# Design review: a minibinder against polyketide cyclase

The target is a polyketide cyclase from Actinomycetes.

Target sequence: MSDQITVTRTVPASPAQLFALLSTPTRHQEIDSADMLRGVEGATEIGGVGDEFVMNMHNGDLGDYQMRNTVTSFDPDRVIGWAPSMHPIDAKKDTIGDVRAEGHTYTWHLEPEGDGTKVTQVYDWSGVQDQGFRGFFPMLTEDQLADSIEKAGRAASS

Starting binder sequence: SVKLEDLDPNDLDDLDIFLKYMRKIAPLIQGFGPGMPPLPDIDINDPESVKLIRKFLKQYKRNQ

Folding the sequences together gives this model.
């Protein structure tokens, strides 16, 4: 049984356009269909593996919280990915209990295809160690990941 | 205090308990940044939502 879901779609945006969107955290609100993003702290531009950006988040069930995203893959115009974690890790202990929300990754692979891009997104939870948190994986579907690719393509080309 | 692994996937009250917790965890998985979609609208009164909640509870129990 695989600890990942992989989805591939072709979009008209170029690899450079998509990479510019994905590597610029302040632009992530352009494709935030859940309307959860409230701002970014830290680097305004991702420059390499190990870089971090903190996203200020809001959700009606969890309230205000922060997610730290640590860059796990970075190859300009070709690959970018990160590992989100609750920041600080125990911030919502009174709400969700003693659960360590970390260890999963999202990685975007961008391959030129004509004037556009063949985008592969890899959603991987093999690194989730907390069993309570791991029990909720997978929670995203192939269709949801494909939708995120289509939205990124539209935002990157506008 | 109720352990999630003890909830009955065939009991609507237990599914509602699981849903309430799941709604708090889902944002930590899904809503962190670019292009991540929300969970579908999840409503204990919608038969399709009930199927989804039951699926997730069964998955949770298998993963324990």
């Amino acid at each position: 049984m695989s600890d990942q879901i992989t989805v591939t779609r072709t979009v008209p945006a170029s690899p450079a356009q998509l990479f510019a969107l994905l590597s610029t955290p302040t632009r992530h609100q352009e494709i935030d269909s859940a309307d959860m993003l409230r701002g970014v702290e830290g680097a305004t531009e991702i420059g390499g593996v190990g870089d971090e950006f903190v996203m200020n988040m809001h959700n009606g069930d969890l309230g205000d919280y922060q997610m730290r995203n640590t860059v796990t893959s970075f190859d300009p115009d070709r690959v970018i990915g990160w590992a989100p974690s609750m920041h600080p890790i125990d911030a919502k202990k009174d709400t969700i209990g003693d659960v360590r929300a970390e260890g999963h990754t999202y990685t975007w692979h961008l391959e030129p295809e004509g004037d556009g891009t063949k985008v592969t997104q890899v959603y991987d939870w093999s690194g989730v160690q907390d069993q309570g948190f791991r029990g909720f994986f997978p929670m995203l579907t192939e269709d949801q990941l494909a939708d995120s690719i289509e939205k990124a393509g539209r935002a990157a080309s506008s | 205090s109720v352990k999630l692994e003890d909830l009955d996937p065939n009991d609507l009250d237990d599914l509602d308990i699981f849903l309430k917790y799941m709604r708090k965890i889902a944002p930590l998985i899904q809503g962190f940044g670019p292009g991540m979609p929300p969970l579908p609208d999840i409503d204990i009164n919608d038969p399709e939502s009930v199927k989804l909640i039951r699926k997730f509870l069964k998955q949770y129990k298998r993963n324990q």

None of these binders has been made or assayed; structures and outcomes alike are computed.

## Helix 1 and the loop that follows

The interface after Q30F is predicted to be about as stable as before. The binder's Gln30, in helix 1, only grazes the target, whereas Phe30 rests against target Met139 and Leu140. A ring suits these nonpolar neighbours but brings no clear benefit alone, so the starting sequence remains the working design.

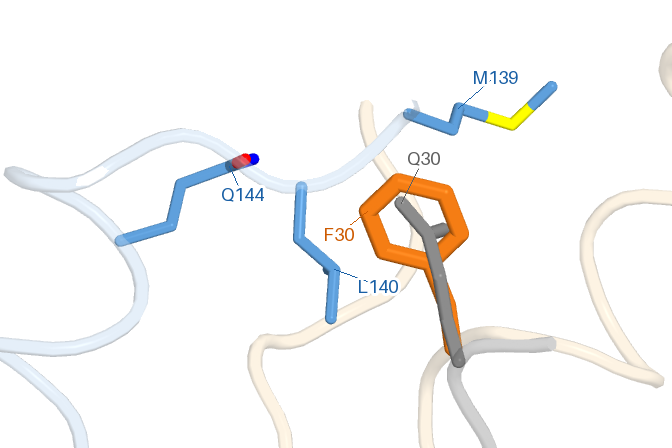
Q30F beside target Met139, Leu140 and Gln144, with the old side chain gray, the new one orange and target residues blue. Here and below, any dashes link polar atoms that lie close in one sampled model; some don't hold up in repeat predictions, and the text doesn't count them.

Here F18I+I25V+Q59N lowers predicted binding. Binder Val25 keeps the partners of Ile25, but Ile18 loses the contact with target Phe136. In helix 2, the shorter Asn59 gives up Gln59's hydrogen bonds to the target backbone at Phe137 and Pro138. Lost reach at 18 and 59 is a likely cause, and the candidate is dropped.

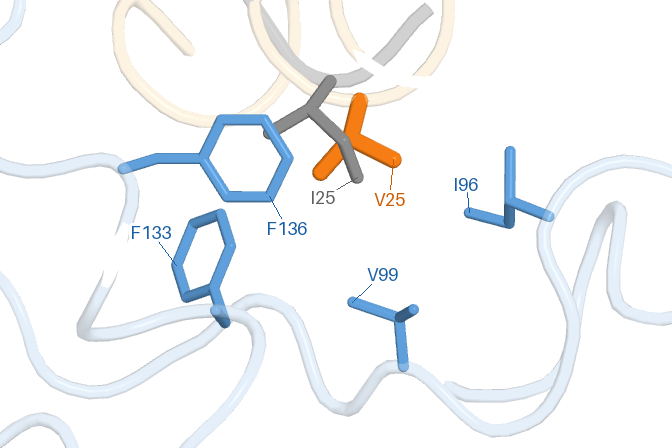
I25V among target Ile96, Val99, Phe133 and Phe136.

Variant L28F+F32L shows a loss in computed affinity and is set aside. Binder Phe28 keeps the leucine's partners and adds others, while Leu32 trades target Trp82, Pro84 and Tyr106 for Met55. Either lost aromatic packing at 32 or crowding at 28 could be responsible.

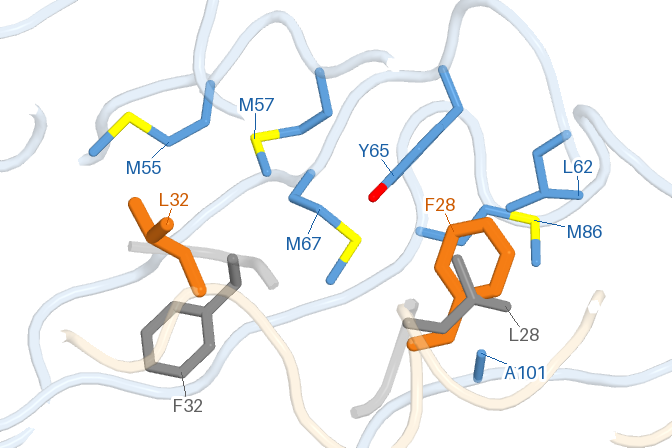
L28F+F32L with target Met55, Met57, Leu62, Tyr65, Met67 and Met86.

Once Y21F+P27D+P34A is made, the binder is expected to grip about as tightly as the working design, which stays unchanged. Lacking a hydroxyl, binder Phe21 cannot hydrogen-bond to the backbone of target Ile96. Asp27 bonds to target Asn59 but sits near the like charge of Asp61, and Ala34 retains only target Trp82. New packing by binder Lys24 and Ile25 may offset these costs.

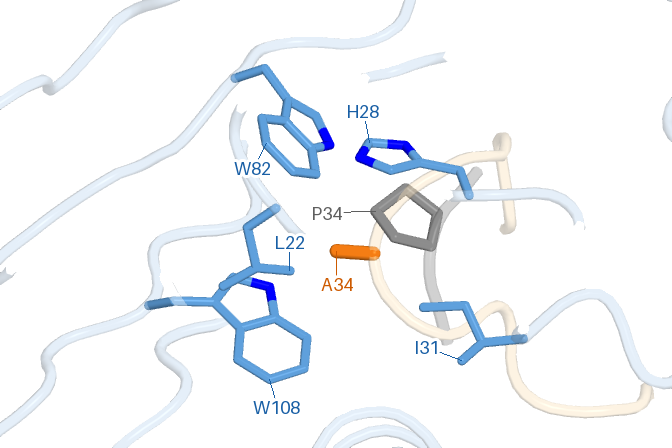
P34A near target Leu22, His28, Ile31, Trp82 and Trp108.

Introducing Q30F+P37E raises predicted affinity, and this candidate becomes the working design. Binder Phe30 again meets target Met139 and Leu140, now with a backbone hydrogen bond to Tyr106, and the backbone of binder Ile29 gains a bond to target Tyr123. Since Q30F alone is neutral, P37E appears to make the difference, by itself or in combination. Its contacts do not show why: Pro37 leans on target Gln144, while Glu37 only brushes that residue and Ala34.

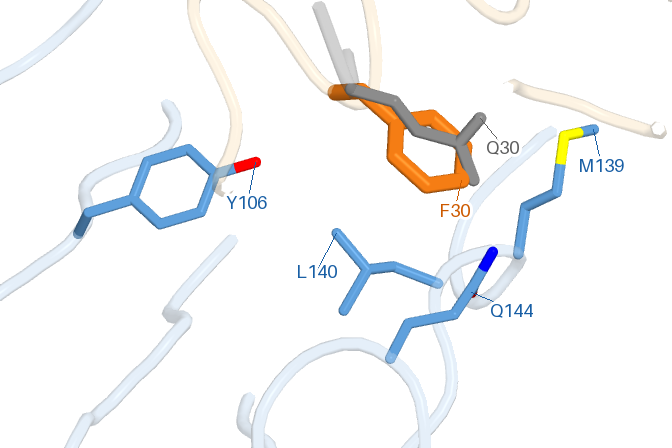
Q30F with target Tyr106, Met139, Leu140 and Gln144.

## The target's Gly135 to Leu140 stretch

The interface after F18A+L39K+Q59I is modelled as far less stable, and the replacements are discarded. Binder Ala18 no longer reaches target Phe136, and Lys39 loses the leucine's faint contact with Met139. Ile59 has no side-chain amide to bond with the target backbone at Phe137 and Pro138. The pattern echoes the earlier loss involving 18 and 59, without separating the two.

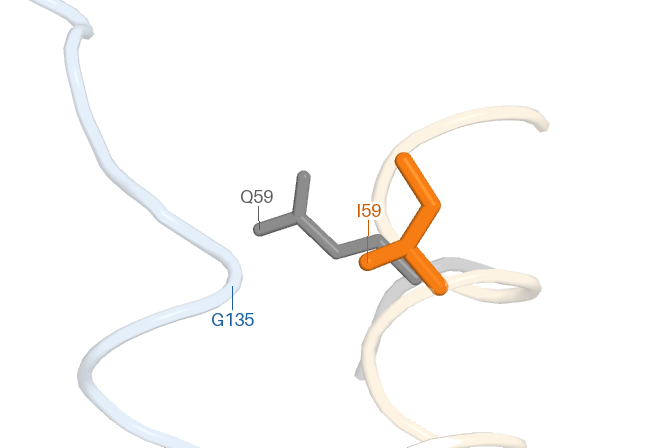
Q59I near target Gly135, with the old binder laid onto the new pose.

Here F18Q+F30L+P38N sharply lowers predicted binding, so the working design stands. Polar Gln18 leaves target Phe136, while Leu30 keeps target Leu140 but loses Met139 and the backbone bond to Tyr106. Binder position 38 shifts from target Met36 to Gln144. Removing both aromatic rings probably costs more than this new loop contact returns.

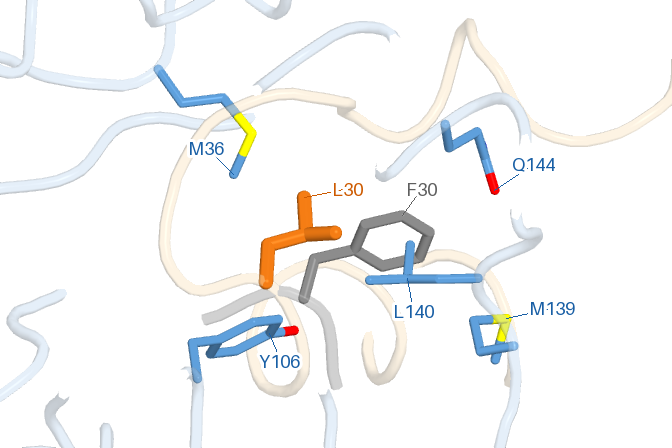
F30L with target Met36, Tyr106, Met139, Leu140 and Gln144.

## Around target His28, Trp82 and Phe133

Variant I25K+F32W gives a loss in computed affinity and is not kept. Binder Trp32 makes broader contact than Phe32, adding target Asp32, Met55 and Met57 and a hydrogen bond to His28. Lys25, however, bonds to the backbone of target Ile96 while giving up packing against Ile96 and Phe133, and binder Tyr21 loses its contacts too. A charge in this nonpolar patch plausibly outweighs anything the tryptophan adds.

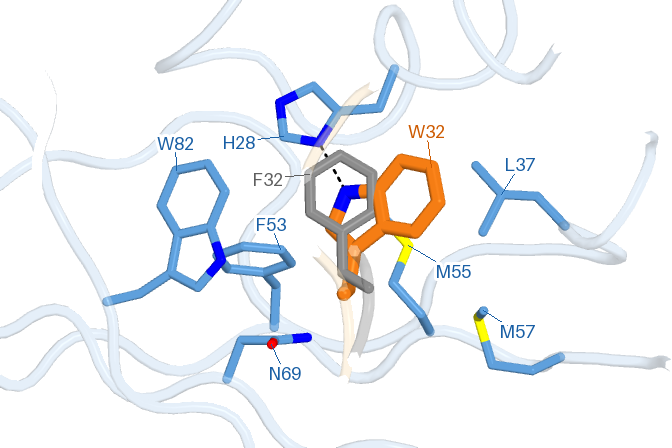
F32W among target His28, Leu37, Met55, Met57 and Trp82.

With I29W+F30N, the binder is expected to grip far more loosely than the working design, which is retained. Binder Trp29 stays against target Phe133, Phe137 and Met139 but exchanges Phe136 for Leu140. Small, polar Asn30 loses the phenylalanine's packing and its backbone bond to target Tyr106. Excess bulk at 29 and lost nonpolar surface at 30 may both contribute.

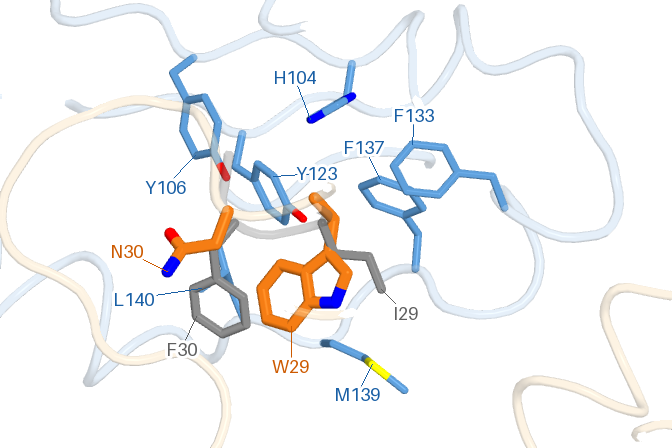
I29W+F30N with target His104, Tyr106, Phe133, Phe137, Met139 and Leu140.

Introducing D13E+F32D+I44P raises modelled affinity, and all three replacements enter the working design. Binder Phe32 lies against target His28, Leu37 and Trp82; Asp32 stays against His28, hydrogen-bonds to it, and adds a backbone bond to Trp82. Nearby, binder Pro34 gains packing against the same pair. A carboxylate is a good partner for histidine, which may explain the gain. Positions 13 and 44 make no lasting target contact before or after, but indirect effects from them cannot be excluded.

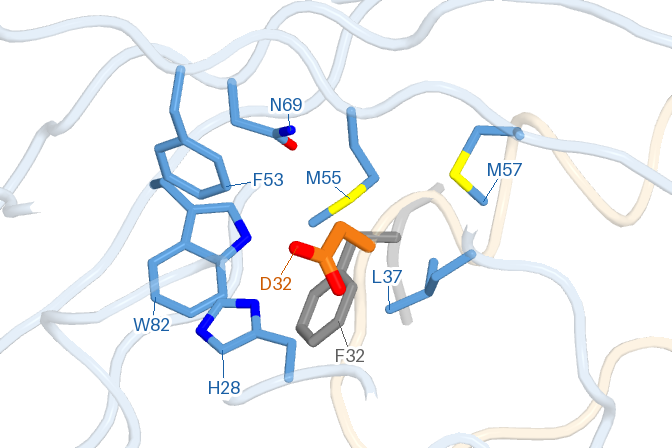
F32D among target His28, Leu37, Met55, Met57 and Trp82.

The interface after I29M is predicted to be less stable, so isoleucine stays. Binder Met29 touches the same target residues, Phe133, Phe136, Phe137 and Met139, and even adds a backbone bond to Tyr106. Its neighbours give ground, though: Leu28 loses target Met67, and Phe30 loses target Met139 and Gln144. Compact, branched isoleucine may seat this end of the helix better than a longer, flexible chain.

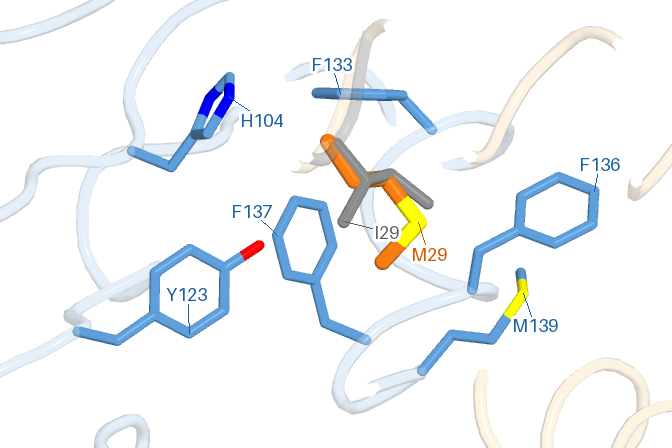
I29M with target His104, Tyr123, Phe133, Phe136, Phe137 and Met139.

## The binder's connecting loop

Here I42L raises predicted binding and is carried forward. Neither side chain has a steady contact with the target. Elsewhere, binder Pro27 gains target Leu62 and Tyr65, binder Met36 trades target Ser148 for Gln144, and Glu37 loses target Ala34. The loop may settle differently, but the contacts offer no direct explanation.

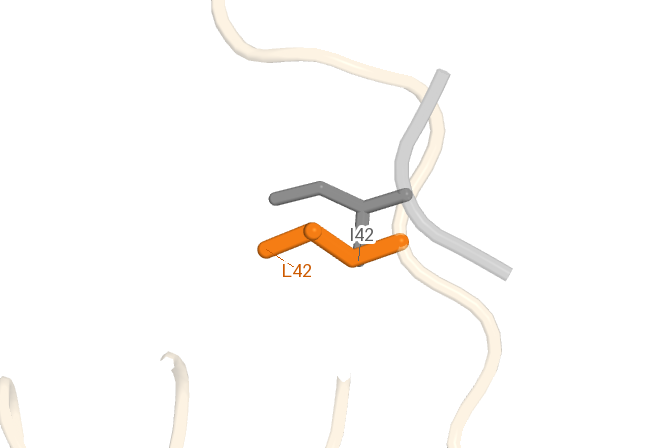
I42L, with no target residue close enough to be drawn.

## Helix 1 between target Leu62, Ile96 and Phe136

Variant K24S+A26V+F30V shows a large loss in computed affinity and is dropped. Binder Ser24 only skims target Asp61 and Thr95, where the long lysine lies in close contact. Val26 keeps the alanine's contact with target Met139, while Val30 retains its backbone bond but loses target Met139, Leu140 and Gln144. Shortening 24 and 30 probably costs packing, and extra bulk at 26 may also disturb the fit.

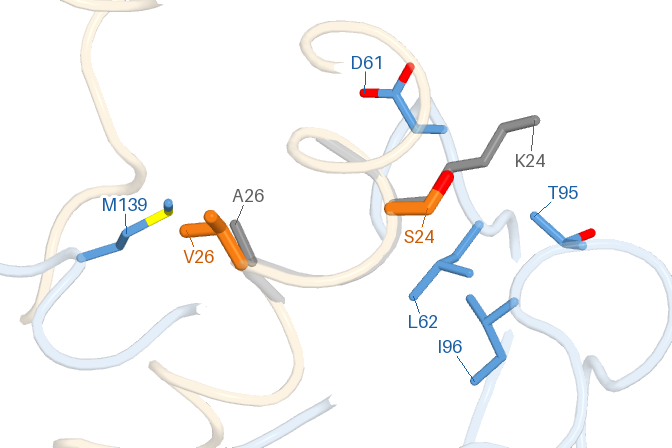
K24S+A26V near target Asp61, Leu62, Thr95, Ile96 and Met139.

Once L28R+I29R is made, the predicted grip is far looser than that of the working design, which stands. Binder Leu28 fills a pocket lined by target Leu62, Tyr65, Met67, Met86, Ala101 and Phe133, whereas Arg28 finds no stable partner. Arg29 keeps only target Met139, and the pair's backbone bonds to His104 and Tyr123 disappear. Long, charged side chains are probably too costly to bury in such nonpolar surroundings.

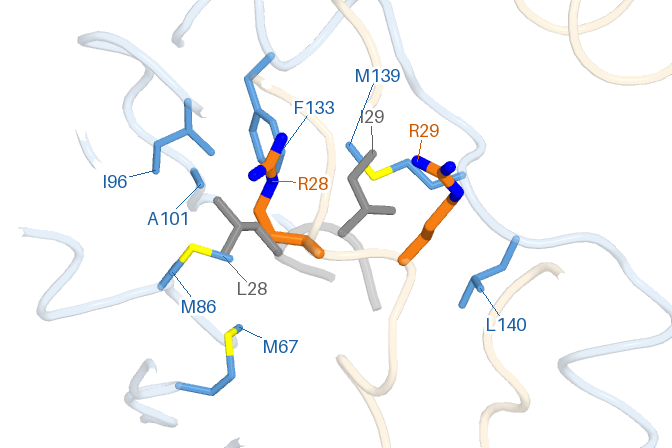
L28R+I29R with target Met67, Met86, Ala101, Phe133 and Met139.

Introducing Y21L lowers expected affinity, and tyrosine is retained. Binder Leu21 still meets target Phe136 but loses both the packing against Ile96 and the hydrogen bond to its backbone. Phe21 keeps that packing in an earlier, neutral candidate, so the ring may matter more than the hydroxyl, although the accompanying replacements there blur the comparison.

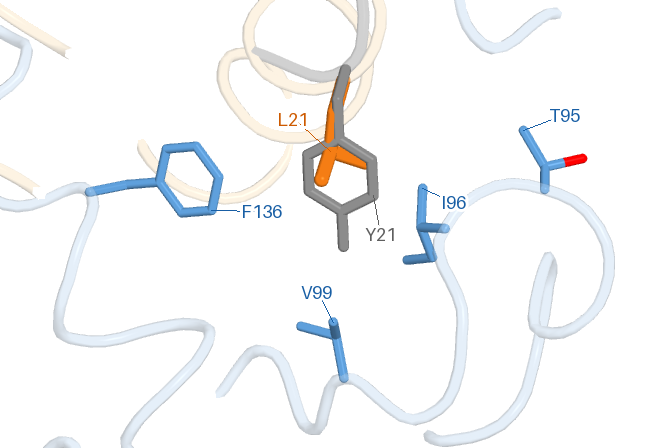
Y21L beside target Thr95, Ile96, Val99 and Phe136.

The interface after I25Y is modelled as less stable, and the replacement is not adopted. Binder Tyr25 trades target Phe133 for Val99 and bonds to the backbone of Ile96, while binder Tyr21 loses its own bond and packing there. As with lysine, a longer side chain at 25 seems to displace Tyr21, so the new hydrogen bond merely substitutes for an existing one.

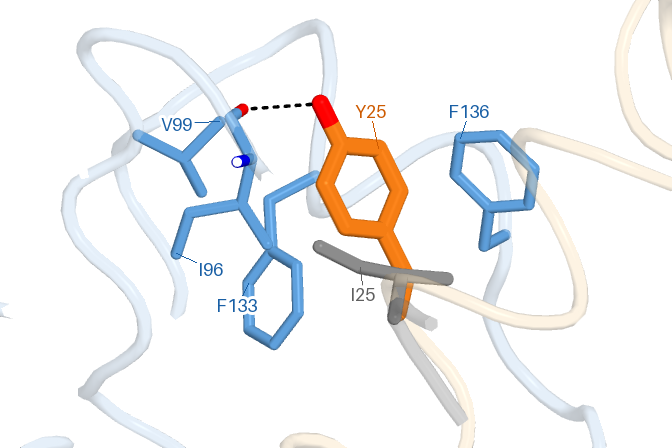
I25Y among target Ile96, Val99, Phe133 and Phe136.

## The whole interface

The best design carries D13E+Q30F+F32D+P37E+I42L+I44P. It is predicted to bind far better than the starting sequence, and its interface is modelled with confidence.

Final binder sequence: SVKLEDLDPNDLEDLDIFLKYMRKIAPLIFGDGPGMEPLPDLDPNDPESVKLIRKFLKQYKRNQ

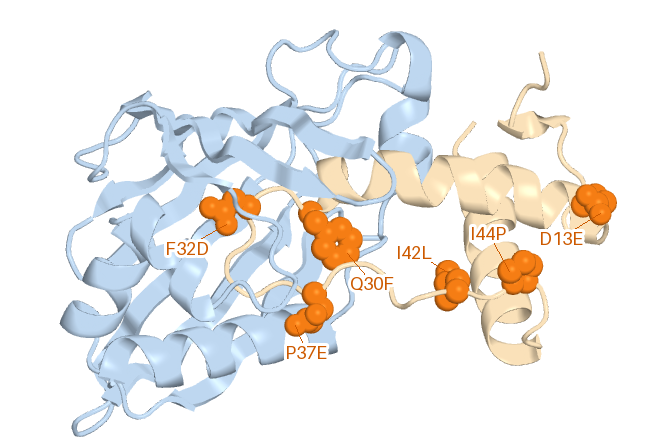
The whole final complex, with the target pale blue, the binder pale orange and side chains that differ from the start as orange spheres.

The predictions favor a nonpolar face on helix 1 against target Ile96, Phe133, Phe136 and Met139. Single replacements support binder Tyr21 over leucine, Ile25 over tyrosine and Ile29 over methionine. Combined replacements suggest, less directly, keeping phenylalanine at 18 and 30, leucine in the pocket at 28, and glutamine at 59 to reach the target backbone.

In the binder's loop, they favor designs with Asp32 beside target His28 and with Glu37, which in the final model hydrogen-bonds to target Ser33 and forms a salt bridge with Lys151, despite nearby Asp147. Binder Leu42 helps without any steady target contact.

They disfavor candidates that put positive charge at binder positions 25, 28 or 29, lengthen the side chain at 25 or 29, or remove the rings at 18, 21 or 30. A replacement that gains contacts of its own can still lower predicted affinity when its neighbours lose theirs.